# Swaps in an antibody Fv against an HTH crp-type domain-containing protein

The target is an HTH crp-type domain-containing protein from Streptomycetaceae.

Target sequence: MMLYSSTALWSILPDLDLPPATMRVLARLQSVQQPGGLIVESQVDMAGALGLSQVTVSRSMRTLRERNLVIGPRGAKRLHPLIAGYASSEDYERAAIEAVRRDDIPDITVPLYVQPPPRVGHAPPLSAVS

Starting Fv, numbered sequentially along each chain: VH: EVQLVESGGGLVQPGGSLRLSCAASEFPISKYNISWVRQAPGKGLEWVSVINRRGEIYYADSVKGRFTISRDNSKNTLYLQMNSLRAEDTGVYYCARLLSIENNYWGQGTLVTVSS VL: DIQMTQSPSSLSASVGDRVTITCQASQDIYNFLNWYQQKPGKAPKLLIFDASKLATGVPSRFSASGSGTDFTFTISSLQPEDIATYYCHQAMENPSTFGQGTRLEIK

The two are predicted to dock like this:
Amino acid sequence: MMLYSSTALWSILPDLDLPPATMRVLARLQSVQQPGGLIVESQVDMAGALGLSQVTVSRSMRTLRERNLVIGPRGAKRLHPLIAGYASSEDYERAAIEAVRRDDIPDITVPLYVQPPPRVGHAPPLSAVS
Amino acid sequence: EVQLVESGGGLVQPGGSLRLSCAASEFPISKYNISWVRQAPGKGLEWVSVINRRGEIYYADSVKGRFTISRDNSKNTLYLQMNSLRAEDTGVYYCARLLSIENNYWGQGTLVTVSS
Amino acid sequence: DIQMTQSPSSLSASVGDRVTITCQASQDIYNFLNWYQQKPGKAPKLLIFDASKLATGVPSRFSASGSGTDFTFTISSLQPEDIATYYCHQAMENPSTFGQGTRLEIK
């Protein structure tokens, strides 16, 4: 199934400062996600697919959660709406607005982020600290 | 349970000032978008101001330059400083957490009367 | 700013009637529209969020639909406790504007 996603992950990737194994785990999540960023693959299966130890995958997932690149409860974990893939461009647009507007969707932590002056009415859902 | 409690309303003359407080319990105000909404007697709801979880502040045009929203995270309290008050500012002022999934929360409101 | 136009301004109906209230946004707000009920002397209560979803504890006689600019709120069978003023509210952008309200009375 073809998914729509923005270039937002690519825009922040240089500033995320992720360890190499964590970058590989993030790439795997992008490739196996269901619409809306839903992740159903187990860490054991992901470790096998990447040739990484389960400890390394677990550590990488903890980093992704600390940065809010992965959010939600453990039974329904998903990629942050800003970087997730969707069945349509309209679904992406709605989710991006929610990520800016809704209280219960945290900002992605981008350690090297320099926040631009806000446009009229809002700033992107990114921060250097979370 | 989540609660918001407004205080500081009262009678004030035109041109006067008043500071409203909104004390929050069971959630940190720094993590949520918290709004002031007012309602003149017999009239509809009017959004007044918001401070969002990122610290950005927005005002309705009718209050820009006269009202200042702020918060004190250590006291978990939101404030609305109202200066140069006019008769049309009369109403019940609510603080509200409006943009949560499937729930929002409103205080009981505090009455502000601007009259000679 | 996004303007919200609500119709009708007031409405009188009998218990058991189907009641419909509409709301128009001056620009596309997707499904970022809420419906509130406010009884005299009380704070507003959320009934509907995201244009069509019932808030927790809201009776199933309340429903809503719409997206984009045109939104509809319905009470399928009016009850005496539904006497209130109803507001639509756009959550798309700041200022987060309300419709002017619809005052509902029982005949």

None of these binders has been made or tested, so all structures and binding effects are computed predictions.

## Round 1: heavy Tyr32 to Arg, Glu56 to Asn and Leu99 to Ser

Heavy Tyr32 rests against target Asp103, heavy Glu56 hydrogen-bonds to the backbone of target Ala123, and heavy Leu99 lies against target Arg101.

The variant is predicted to bind far more tightly, and all three swaps carry forward. Heavy Arg32 and Ser99 hydrogen-bond to the target backbone at Asp103, and the serine also at Arg101, while heavy Asn56 has no steady partner. Polar groups probably suit this loop's exposed backbone, though no single swap can take the credit.

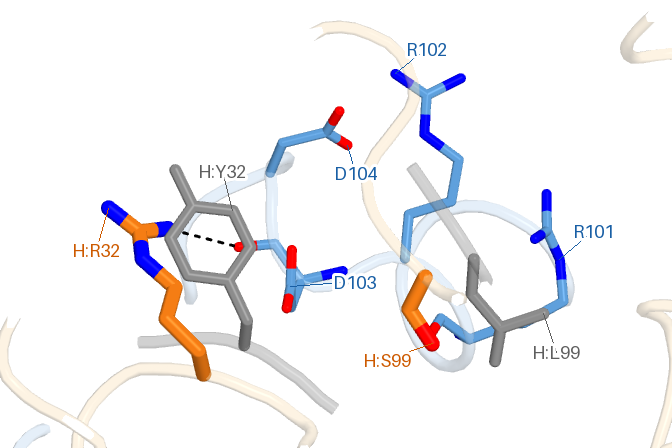
Heavy Leu99 to Ser and Tyr32 to Arg beside target Arg101 through Asp104, with old side chains gray, new ones orange and target residues blue. Dashes in these pictures mark polar contacts in a single prediction; the text goes by what most predictions agree on, which may be fewer bonds.

## Round 2: heavy Ile101 to Gly, light Met92 to Ser and Glu93 to Lys

The backbone of heavy Ile101 hydrogen-bonds to target Asp104. Light Met92 grazes target Ile97 and Arg101, and light Glu93 makes no lasting contact.

Predicted binding is essentially unchanged, so the swaps are dropped. Each new residue only brushes the target, suggesting that these side chains contribute little.

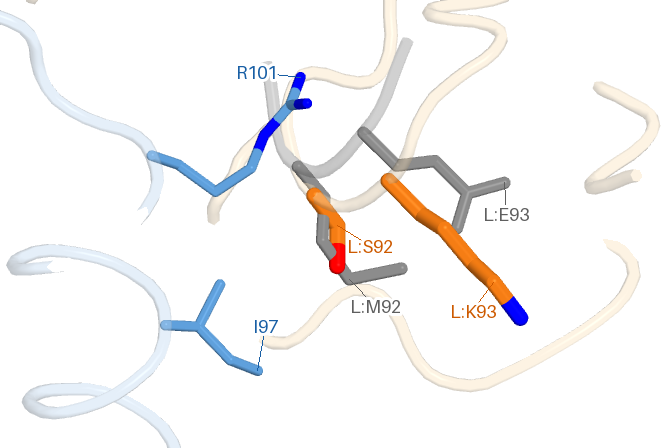
Light Met92 to Ser and Glu93 to Lys near target Ile97 and Arg101.

## Round 3: heavy Arg53 to Pro

Heavy Arg53 forms a salt bridge with target Asp107 and hydrogen-bonds to the target backbone at Ala99, Arg102, Asp103 and Ile105.

The modelled interface deteriorates sharply, and the swap is discarded. The Fv can no longer be placed reliably, probably because proline offers neither charge nor hydrogen-bond donors and may distort CDR-H2.

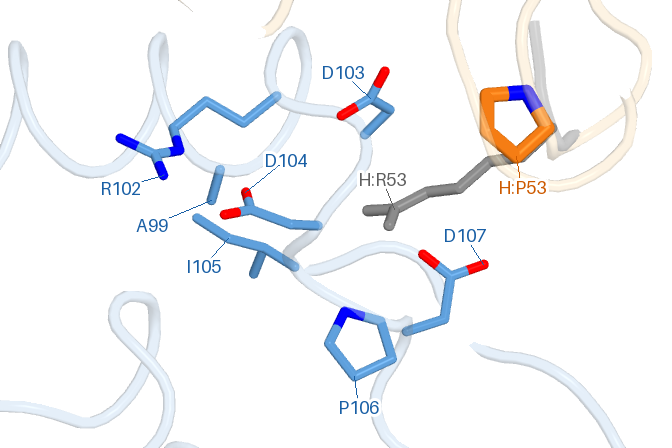
Heavy Arg53 to Pro with target Ala99 and Arg102 through Asp107.

## Round 4: light Ser96 to Glu

Light Ser96, in CDR-L3, has no steady contact with the target.

This variant is predicted to bind more tightly and becomes the best design so far. Light Glu96 forms a salt bridge with target Arg101; the longer, acidic side chain apparently reaches a charge that serine cannot.

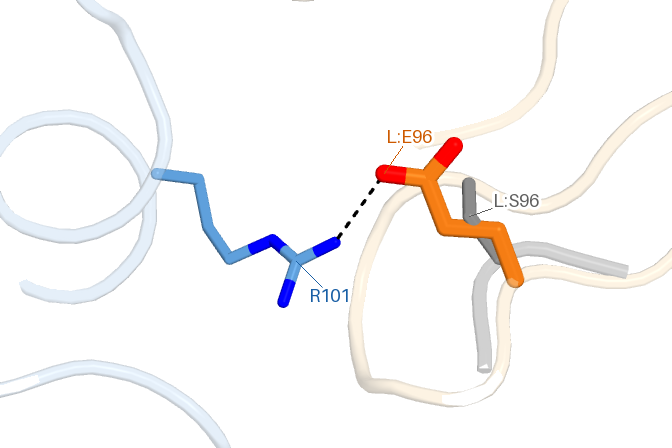
Light Ser96 to Glu beside target Arg101, with the old binder overlaid on the new pose.

## Round 5: heavy Arg54 to Lys

Heavy Arg54 pairs with target Asp107, hydrogen-bonds to the backbone of target Val100 and touches target Ala123.

The modelled interface holds steady, and arginine stays. Lysine retains only the salt bridge, which suggests that charge matters most here.

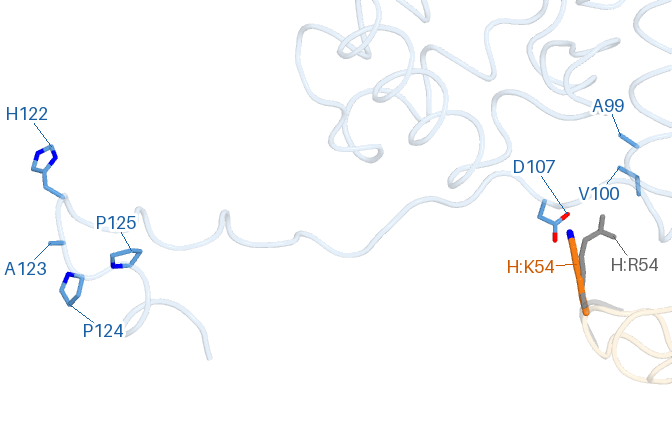
Heavy Arg54 to Lys near target Val100, Asp107 and Ala123.

## Round 6: light Asp50 to Pro and Asn94 to Lys

Light Asp50 sits near the like charge of target Glu98, and light Asn94 hydrogen-bonds to target Arg101.

The variant is predicted to bind far more weakly and is set aside. No dependable pose remains to explain why. Lysine may repel target Arg101, or proline may disturb CDR-L2.

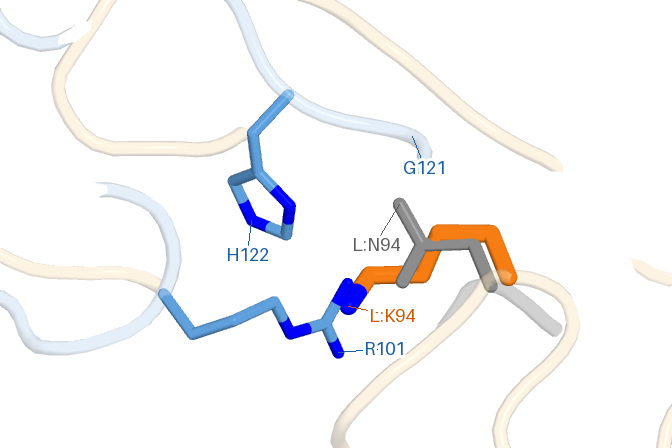
Light Asn94 to Lys near target Arg101, Gly121 and His122, with the variant overlaid on the earlier pose.

## Round 7: heavy Asn52 to Tyr and Tyr58 to Ser, light Asp50 to Lys

Heavy Asn52 has no regular partner, while heavy Tyr58 hydrogen-bonds to the target backbone at Gly121 and His122. Light Asp50 still neighbors target Glu98.

The modelled interface deteriorates, so nothing is kept. Light Lys50 gains a salt bridge with target Glu98, but heavy Ser58 loses contact and heavy Tyr52 merely grazes target Arg101. Losing heavy Tyr58 may outweigh the new charge pair.

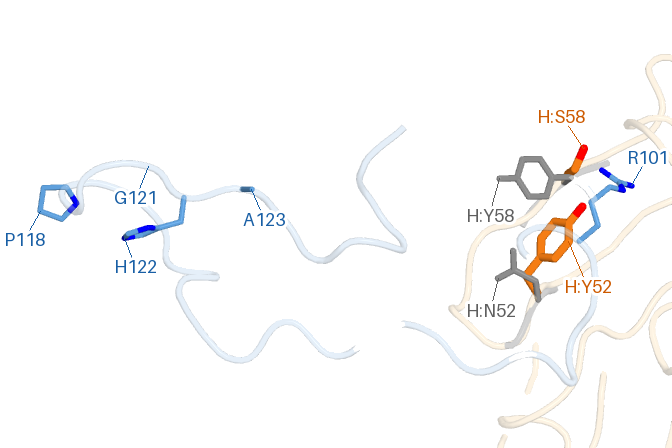
Heavy Tyr58 to Ser and Asn52 to Tyr near target Arg101, Gly121 and His122.

## Round 8: heavy Ser100 to Lys, light Tyr30 to His and Asn94 to Pro

Heavy Ser100 hydrogen-bonds to target Asp103, and light Asn94 to target Arg101. Light Tyr30 lies along the target helix at Glu90, Glu93, Arg94 and Ile97, hydrogen-bonding to target Glu93.

Much weaker binding is predicted, and the swaps are dropped. All three hydrogen bonds vanish, and light His30 touches only target Arg94. Any of these losses could contribute.

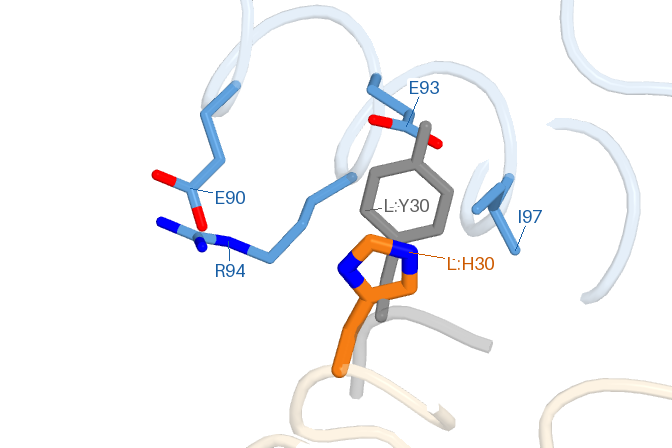
Light Tyr30 to His with target Glu90, Glu93, Arg94 and Ile97.

## Round 9: heavy Asn33 to Lys, light Tyr30 to Phe and Glu93 to Thr

Heavy Asn33 hydrogen-bonds to target Asp103 and the backbone of target Arg101. Light Tyr30 bonds to target Glu93, and light Glu93 brushes target Arg101.

This variant is expected to bind more weakly and is not kept. Light Phe30 still covers the helix but lacks the hydrogen-bonding hydroxyl, while heavy Lys33 and light Thr93 lose target Arg101. The missing hydrogen bonds are a plausible cause.

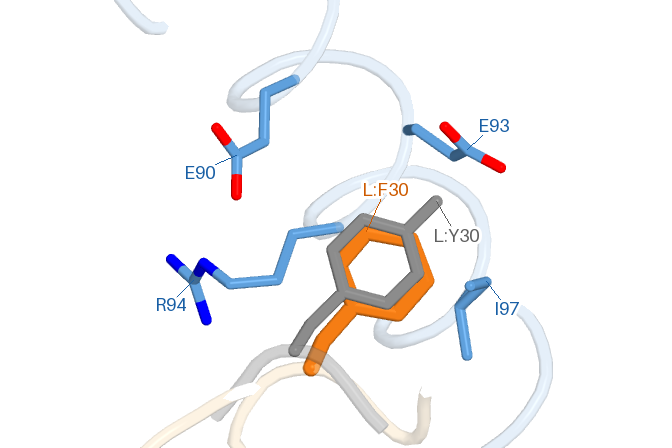
Light Tyr30 to Phe with target Glu90, Glu93, Arg94 and Ile97.

## Round 10: light Phe32 to Trp

Light Phe32 sits against Arg94, Ile97 and Glu98 of the target helix.

With tryptophan the modelled interface deteriorates badly, so phenylalanine stays. The new ring leaves target Arg94 for Arg101 and Arg102, and light Tyr30 loses packing against target Glu90 and Glu93. The extra bulk probably unsettles the fit of CDR-L1.

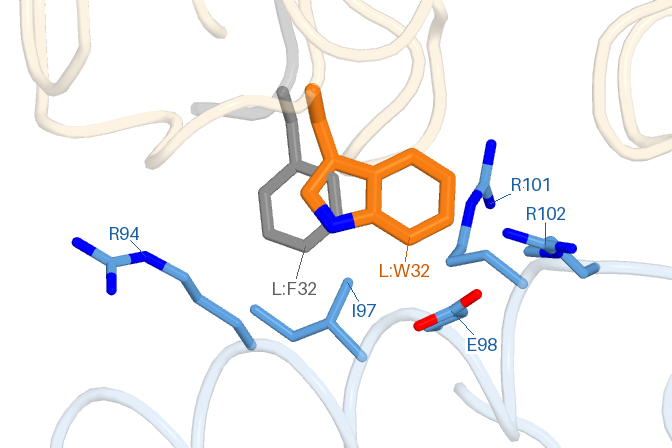
Light Phe32 to Trp among target Arg94, Ile97, Glu98, Arg101 and Arg102.

## Round 11: heavy Arg54 to Phe

Heavy Arg54 contacts target Val100, Asp107 and Ala123, as before.

Predicted binding weakens, and the swap is discarded. The ring settles against target Pro124 and Pro125, with no salt bridge to target Asp107. Since lysine is tolerated, lost charge is the likely cause.

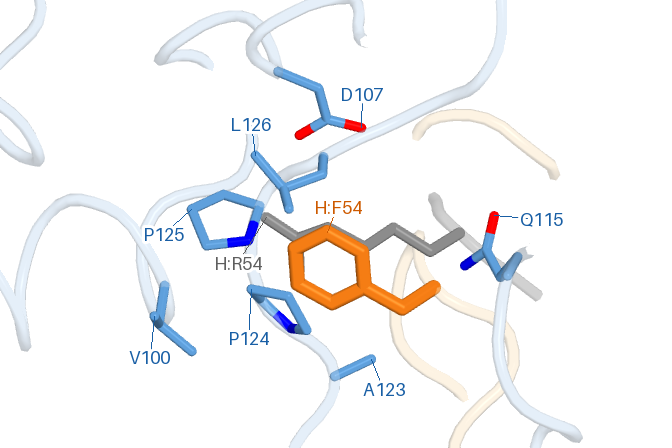
Heavy Arg54 to Phe near target Asp107, Pro124 and Pro125.

## Round 12: heavy Ser99 to Asn, light Phe32 to Leu and Asn94 to Gly

Heavy Ser99 nestles against target Arg102 and Asp103, light Phe32 covers the helix, and light Asn94 bonds to target Arg101.

The variant is predicted to bind much more weakly and is dropped. Its placement is too uncertain to read contacts from. Crowding at the loop, a missing ring and a lost hydrogen bond are all possible causes.

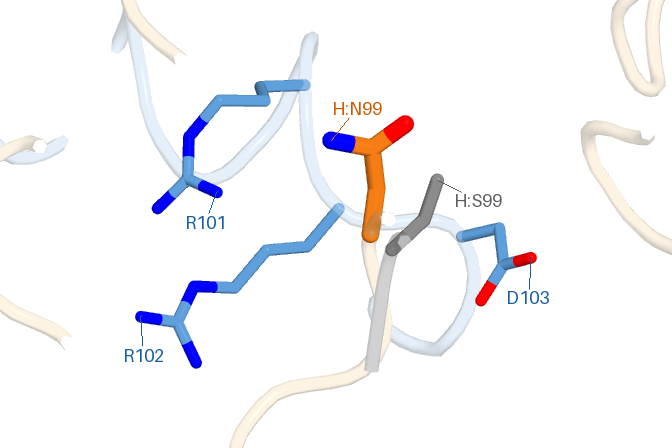
Heavy Ser99 to Asn beside target Arg101, Arg102 and Asp103.

## Round 13: light Ala91 to Ser and Asn94 to Asp

Both light residues hydrogen-bond to target Arg101, the alanine through its backbone.

The modelled interface improves, and both swaps join the best design so far. Light Ser91 keeps the backbone bond, while light Asp94 forms a salt bridge with target Arg101. Added charge is a plausible reason, although neither swap is tried alone.

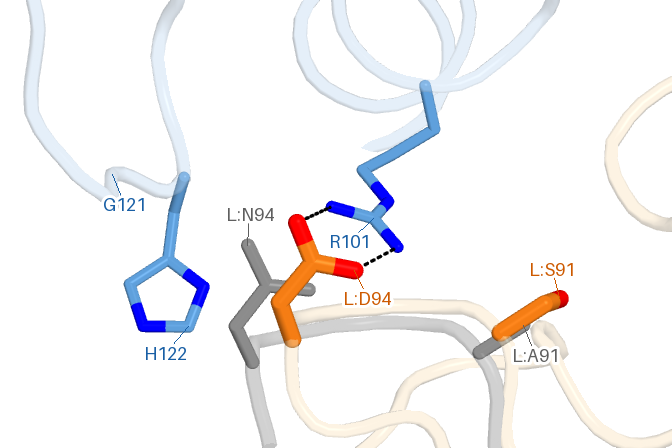
Light Asn94 to Asp and Ala91 to Ser near target Arg101, Gly121 and His122.

## Round 14: heavy Lys31 to Asp and Ile101 to Gly, light Asn31 to Asp

Heavy Lys31 grazes target Asp103, heavy Ile101 leans on target Arg102, and light Asn31 just reaches target Arg94.

Tighter binding is predicted, and all three swaps are kept. The new heavy residues only skim the target, while light Asp31 and Asp50 gain salt bridges with target Arg94. These may outweigh a lost bridge between heavy Arg97 and target Asp103, but the swaps' effects cannot be separated.

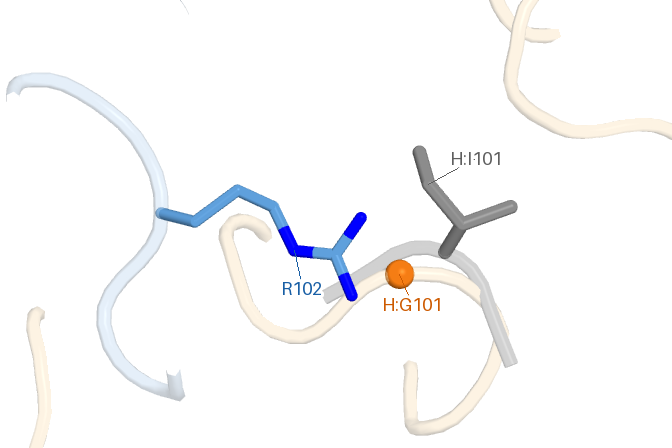
Heavy Ile101 to Gly beside target Arg102.

## What this target wants

The best design overall combines rounds 1, 4, 13 and 14 and is predicted to bind far more tightly than the starting Fv.

Final Fv: VH: EVQLVESGGGLVQPGGSLRLSCAASEFPISDRNISWVRQAPGKGLEWVSVINRRGNIYYADSVKGRFTISRDNSKNTLYLQMNSLRAEDTGVYYCARLSSGENNYWGQGTLVTVSS VL: DIQMTQSPSSLSASVGDRVTITCQASQDIYDFLNWYQQKPGKAPKLLIFDASKLATGVPSRFSASGSGTDFTFTISSLQPEDIATYYCHQSMEDPETFGQGTRLEIK

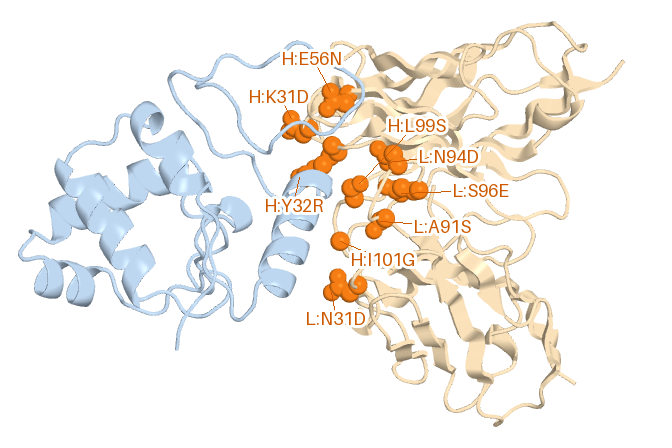
The final complex, with the target pale blue, the binder pale orange and changed side chains as orange spheres.

Along the target loop, the predictions favor hydrogen-bonding residues: heavy Arg32, Asn33, Ser99 and Ser100 around target Asp103. Facing target Asp107, they favor heavy Arg53 and a positive charge at heavy position 54. Heavy Tyr58 appears useful for reaching the backbone of target Gly121.

On the light chain, they favor acids beside the target's arginines: light Glu96 and probably Asp94 for target Arg101, and probably light Asp31 for target Arg94. Light Tyr30 and Phe32 suit the helix around target Ile97.

The predictions argue most directly against proline at heavy 53, an uncharged ring at heavy 54 and tryptophan at light 32. Lysine, proline and glycine at light 94 also look unfavorable, though each is tried only alongside other swaps.